User: What surface does this nanobody cover on its target, a DUF7294 domain-containing protein?

Target: MNDTYLEHVFINFSKRSVKLLDNEGFDRVIDWMWNKEGAEGFAEVVSAIQDTVDHDLITYCFAEVEA

Starting nanobody: QVQLVETGGGLVQPGGSLRLSCTASGFTFSKYFMNWVRQAPGKGLEWLSGISGRKGTPYYADSVKGRFTISRDNAKNTLYLQMNSLQPDDTAVYFCAKNIIYFPFFGVVRLRDVYWGQGTQVTVSS

A model of the two together, with the target as the first chain:
Amino acid sequence: MNDTYLEHVFINFSKRSVKLLDNEGFDRVIDWMWNKEGAEGFAEVVSAIQDTVDHDLITYCFAEVEA
Amino acid sequence: QVQLVETGGGLVQPGGSLRLSCTASGFTFSKYFMNWVRQAPGKGLEWLSGISGRKGTPYYADSVKGRFTISRDNAKNTLYLQMNSLQPDDTAVYFCAKNIIYFPFFGVVRLRDVYWGQGTQVTVSS
């Protein structure tokens, strides 16, 4: 069985992005477009995360710049 | 202590239907995303369906969409899977599982400690 599991979730409302970080330090990131469909897709995933993931594993971010 | 007990399996002819049940204890059932997975002879685990605790939003793998219906009764700590139009390919041991989550656009994601029961055998044969 694979021992890789979700360690943390980052939700960025400014970028409409969600990042899932696993216990090995790898991430999976999805960004949504700034249109109606993108807003709906982002909201759907955020709602699912909030419904299922322990609050302690979620960090909310606003306007993040990466080097 | 988390316990999950699957029941309702059996032998059915092609095109038939079965309803599986999973009774949960040792945790607050209504808070958690719950899942059905199966393992066919000689194959790995296949995720079939999940349902969120708070909203009761169902999710399905493409292989079962339209044929299977997941539901839950939080007052009875019970998860259900209604399986219709069963075919020989559906022959497997079926498990309910805790700490697997389906996220739209990301797919299936595993949490640290996954729990499942002993499973219930479903056999579809003439």

Advisor: It covers a largely hydrophobic patch where a helix, including target V45, A48 and I49, meets strands bearing V18, L20, I30 and W32. The binder's CDR3 loop lies across this patch and reaches target Y5 and L6, while CDR1 and CDR2 meet the helix at T52 and D51. Numbering is sequential along each chain and follows no antibody scheme. All structures and outcomes here come from prediction rather than measurement.

User: Take the start as the incumbent, the design to beat. What does F to Q at position 106 in CDR3 do?

Advisor: Predicted affinity is far lower. Binder F106 rests against target V18, L20, R28, I30 and V45, and its backbone hydrogen-bonds to R28. The mutant cannot be placed reliably, so its contacts are unknown, but a polar amide probably suits this greasy patch badly.

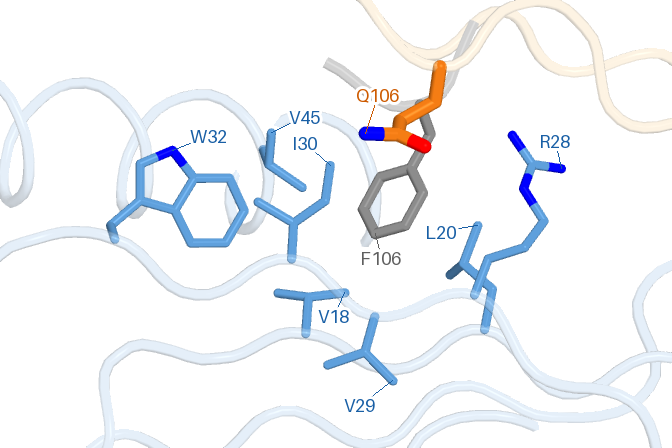
F to Q at position 106, overlaid on the earlier pose, with the old side chain gray, the new one orange and target residues including V18, L20 and I30 blue. Here and below, any dashes link polar atoms that lie close in one sampled model; the text counts only contacts that most of the models share.

User: And F to I at position 106?

Advisor: This mutant is a poorer predicted binder, and its placement is uncertain. Isoleucine is hydrophobic, but it may lack the reach and flat face with which phenylalanine spans the target's strands and helix.

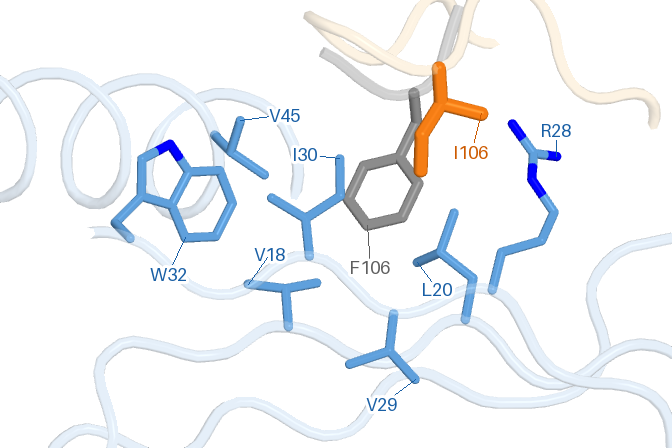
F to I at position 106, overlaid on the earlier pose near target L20, I30 and V45.

User: What about F to Y at position 106?

Advisor: The calculation strongly disfavors it, so F106 stays. Tyrosine keeps the ring and adds a hydroxyl, which may find neither room nor a partner among the target's nonpolar side chains. No dependable pose is available to check that inference.

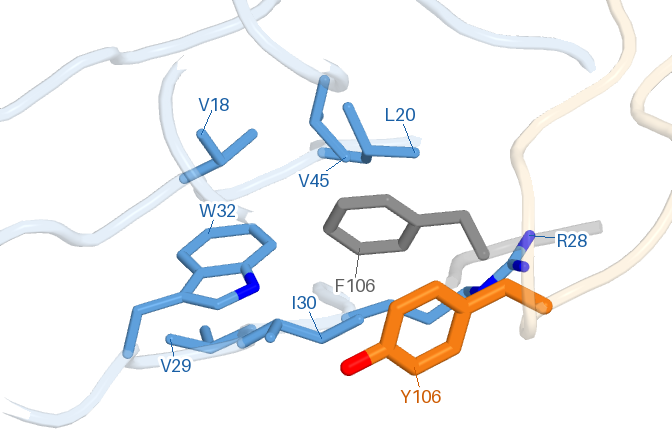
F to Y at position 106, overlaid on the earlier pose near target V18, L20 and R28.

User: In CDR2, how does G to H at position 53 fare?

Advisor: Predicted affinity is higher, and this mutant becomes the incumbent. Glycine has no consistent contact, whereas histidine leans on target T52 and hydrogen-bonds to the backbone of D51. Elsewhere, binder R54 settles against target D51, binder P104 meets target A48, and binder R110 forms a salt bridge with target D3. The added side chain may help seat both loops.

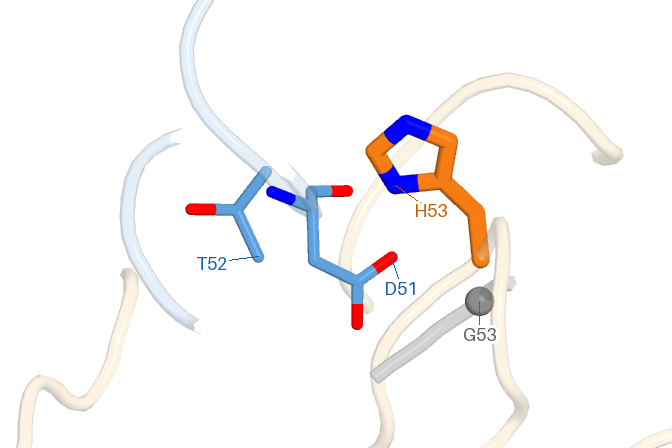
G to H at position 53, beside target D51 and T52.

User: Next door, what happens with R to Y at position 54?

Advisor: The modelled interaction gets much weaker. Binder R54 lies against target D51, hydrogen-bonds to the backbone of Q50 and D51, and also bonds to D51 through its own backbone. Tyrosine keeps no lasting contact, and binder H53 stops packing against target T52. In this design, the flexible, positive arginine seems to hold CDR2 at the helix end, and it is retained.

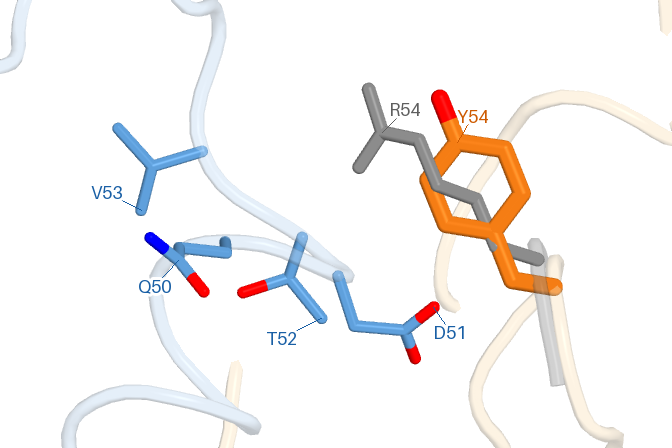
R to Y at position 54, with target Q50, D51, T52 and V53.

User: What does V in place of F do in CDR3, that is, F to V at position 106?

Advisor: It gives a much poorer predicted binder. The mutant has no trustworthy pose, but valine is probably too short to cover the surface from target V18 to V45 as the ring does.

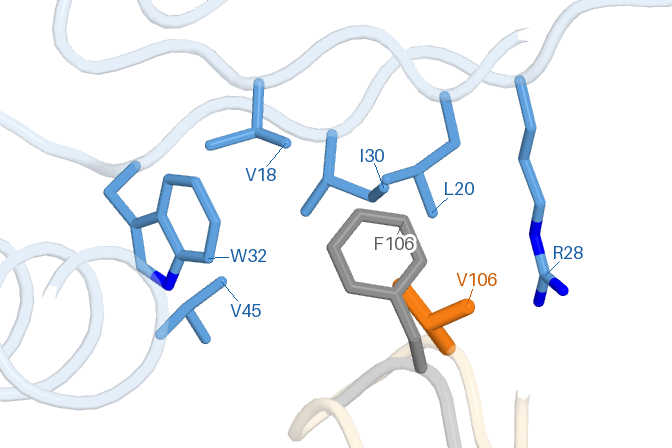
F to V at position 106, among target V18, L20, I30 and V45.

User: And F to V at position 103, in the same loop?

Advisor: This replacement is favored by the calculation and joins H53 in the incumbent. Binder F103 touches target L20, A48, I49 and V53, while valine meets only I49. Reduced contact does not explain the gain, though a smaller hydrophobic side chain might fit with less strain.

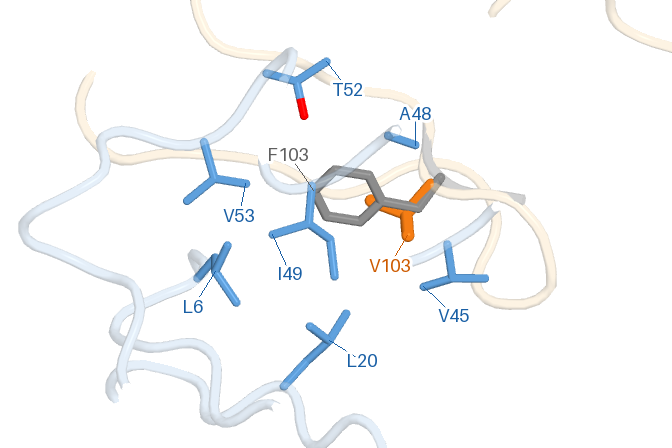
F to V at position 103, with target L20, A48, I49 and V53.

User: From there, what about V to S at position 103?

Advisor: Predicted affinity is much lower, and valine stays. The serine mutant cannot be positioned with confidence. A small polar side chain presumably gives up valine's hydrophobic contact with target I49.

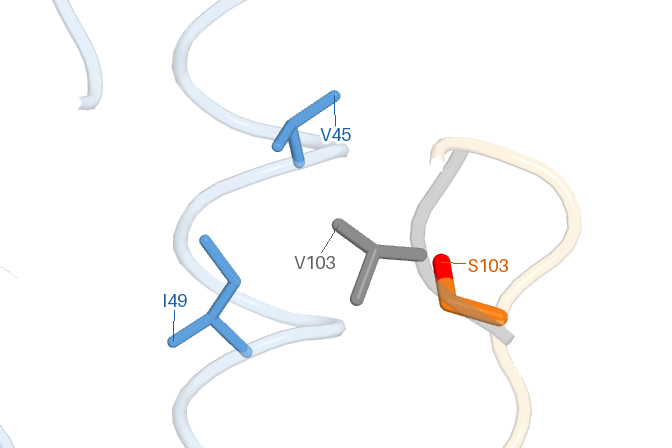
V to S at position 103, near target V45 and I49.

User: What comes of pairing K to R at position 55, in CDR2, with V to L at position 103?

Advisor: The modelled interaction gets stronger, and both replacements are carried forward. Like the lysine, binder R55 hydrogen-bonds to target S47, rests against D51 and bonds to it through its own backbone. Leucine keeps target I49 and also reaches L20 and A48, although binder R112 loses its contact with target Y5. Fuller hydrophobic packing is a plausible cause, but neither replacement is tested alone.

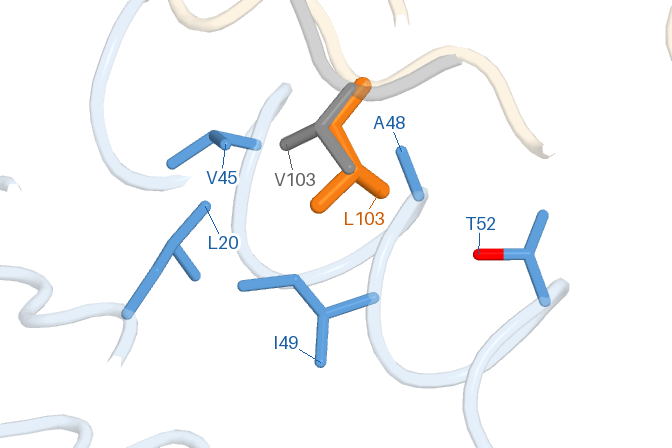
V to L at position 103, with target L20, A48 and I49.

User: How does L to T at position 103 compare?

Advisor: It is heavily disfavored by the calculation. Threonine only grazes target I49 and T52, giving up leucine's fit against L20, A48 and I49, and is probably too short and polar for the site. New contacts from binder F105 to target V45 and from binder R112 to target Y5 do not make up the difference.

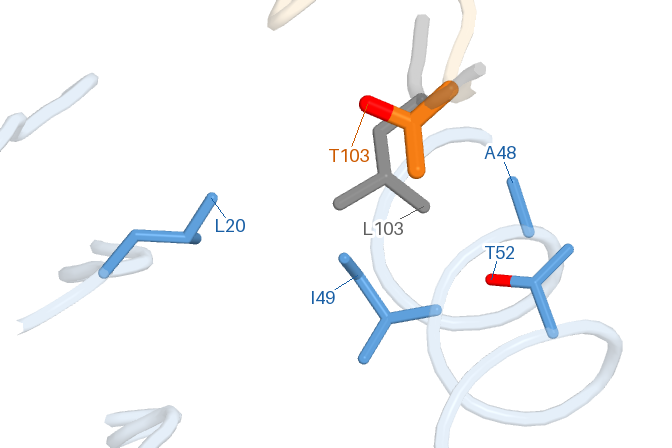
L to T at position 103, with target L20, A48, I49 and T52.

User: What about R to K at position 54 together with L to T at position 111, in CDR3?

Advisor: Predicted affinity is about the same, so the incumbent stands. Binder R54 now hydrogen-bonds to target H55 and the backbone of Q50, D51 and V53, and lies against D51 and H55. Lysine, also long and positive, keeps the Q50 bond and the D51 packing. Binder L111 rests on target L6, whereas threonine just brushes Y5 and L6. Binder F105 gains contact with target V45, so the losses may be either minor or offset.

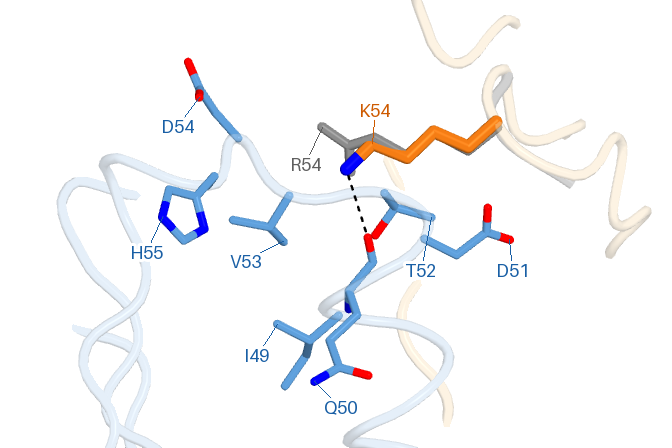
R to K at position 54, with target Q50, D51, V53 and H55.

User: What does R to Y at position 54 do in this incumbent?

Advisor: The modelled interaction is essentially unchanged, and R54 is kept. Tyrosine loses arginine's hydrogen bonds but lies against target D51, T52 and H55. Binder S52 gains packing against target D51, and binder Y59 hydrogen-bonds to D51 and touches T52. The same replacement is very costly in the earlier design, so the intervening changes at binder positions 55 and 103 may permit this alternative arrangement.

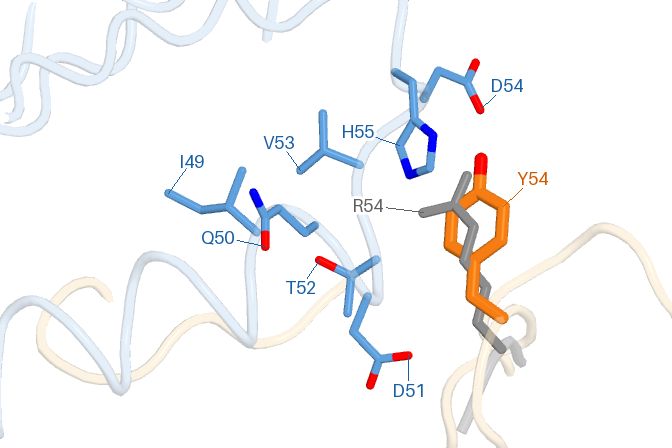
R to Y at position 54, with target D51, T52 and H55.

User: And H to A at position 53 combined with L to T at position 111?

Advisor: The calculation has no clear preference, leaving the incumbent in place. Alanine loses histidine's contact with target T52, binder I101 also parts from T52, and threonine again only skims target Y5 and L6. Binder L103 gains target V53. The contacts do not readily explain why these losses cost so little.

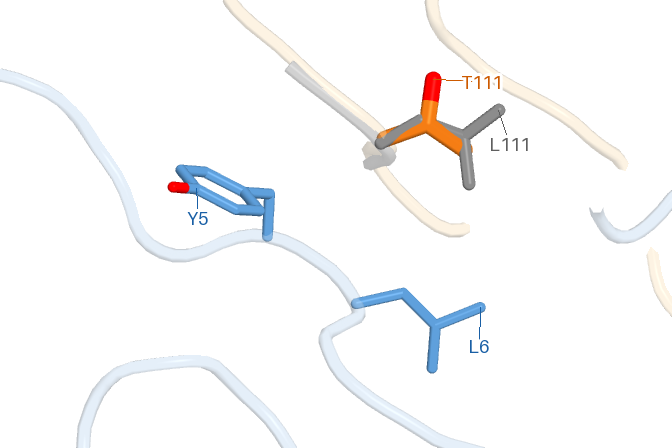
L to T at position 111, beside target Y5 and L6.

User: How does S to N at position 52, in CDR2, turn out?

Advisor: Predicted affinity is lower, so serine remains. Either residue hydrogen-bonds to target D51, but in the mutant, binder R54 loses its bonds to the backbone of target Q50 and V53 and its packing against H55. Binder R112 regains target Y5. The bulkier asparagine may nudge CDR2 out of position.

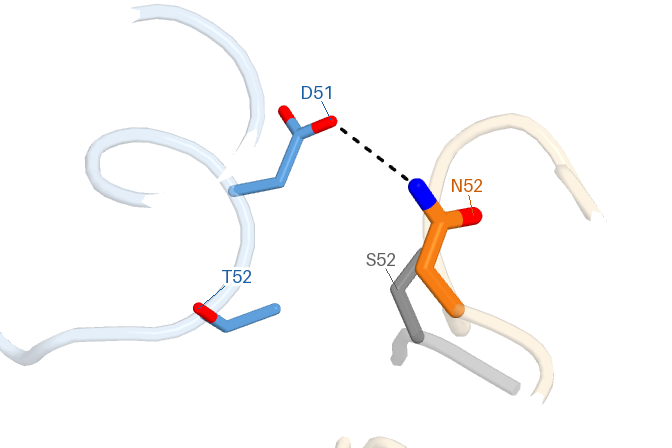
S to N at position 52, beside target D51 and T52.

User: In CDR3, what about I to V at position 101 plus P to A at position 104?

Advisor: That mutant is a far poorer predicted binder. Valine still meets target T52, as isoleucine does, while alanine keeps proline's contact with target E44 but loses A48. Binder R54 loses its bond to the backbone of target V53, and binder R112 picks up target Y5. Proline's rigidity may help shape the loop, but the two replacements cannot be judged separately.

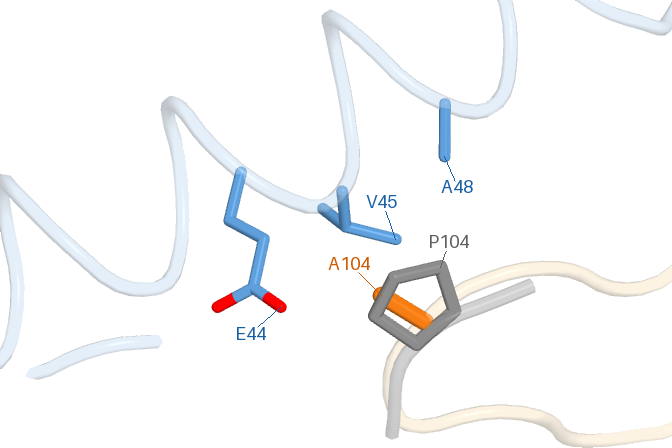
P to A at position 104, with target E44, V45 and A48.

User: What happens with F to E at position 105, also in CDR3?

Advisor: Predicted affinity holds about level, and the incumbent is retained. Binder F105 sits against target W32 and G41. Glutamate hydrogen-bonds to W32 and lies against W32 and V45, while binder R112 touches target Y5 again. Tryptophan offers a hydrogen-bond donor as well as a ring, which may let a carboxylate stand in for an aromatic partner.

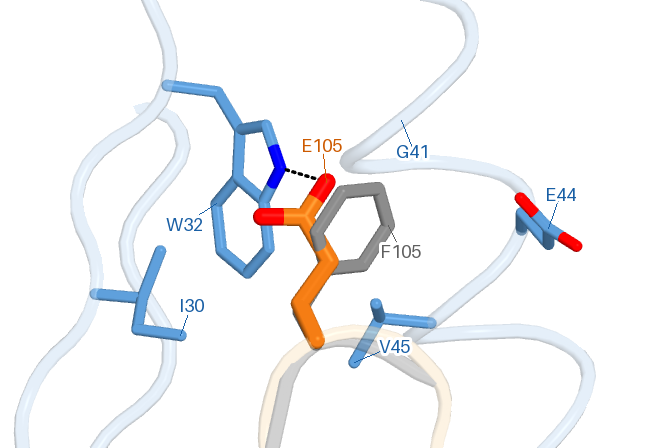
F to E at position 105, with target W32, G41 and V45.

User: Which design comes out best overall?

Advisor: It is the one carrying G to H at position 53, K to R at position 55 and F to L at position 103. Its predicted affinity is far higher than the start's, and its interface is modelled with confidence.

Final nanobody: QVQLVETGGGLVQPGGSLRLSCTASGFTFSKYFMNWVRQAPGKGLEWLSGISHRRGTPYYADSVKGRFTISRDNAKNTLYLQMNSLQPDDTAVYFCAKNIIYLPFFGVVRLRDVYWGQGTQVTVSS

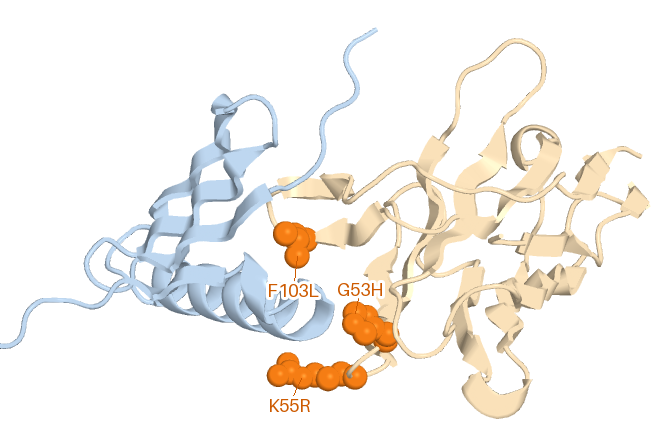
The whole final complex, with the target pale blue, the binder pale orange and the side chains that differ from the start as orange spheres.

User: So what does this target want from a binder?

Advisor: The predictions favor hydrophobic CDR3 side chains fitted between the target's helix and strands. They prefer phenylalanine at binder position 106 over glutamine, isoleucine, valine and even tyrosine. At 103 they favor a nonpolar, aliphatic residue such as leucine or valine, and strongly disfavor serine and threonine. Binder I101 and P104 are best kept, since changing them together is costly.

Around target D51 and T52, the calculation favors a CDR2 rich in hydrogen bonds, with serine rather than asparagine at binder position 52 and histidine rather than glycine at 53, though alanine is tolerated there in a paired mutant. Arginine is the safest choice at 54, where tyrosine's effect depends on the surrounding design, and R55 is supported only alongside L103. Binder positions 105 and 111 appear able to accept polar side chains, which the predictions advise keeping out of 103 and 106.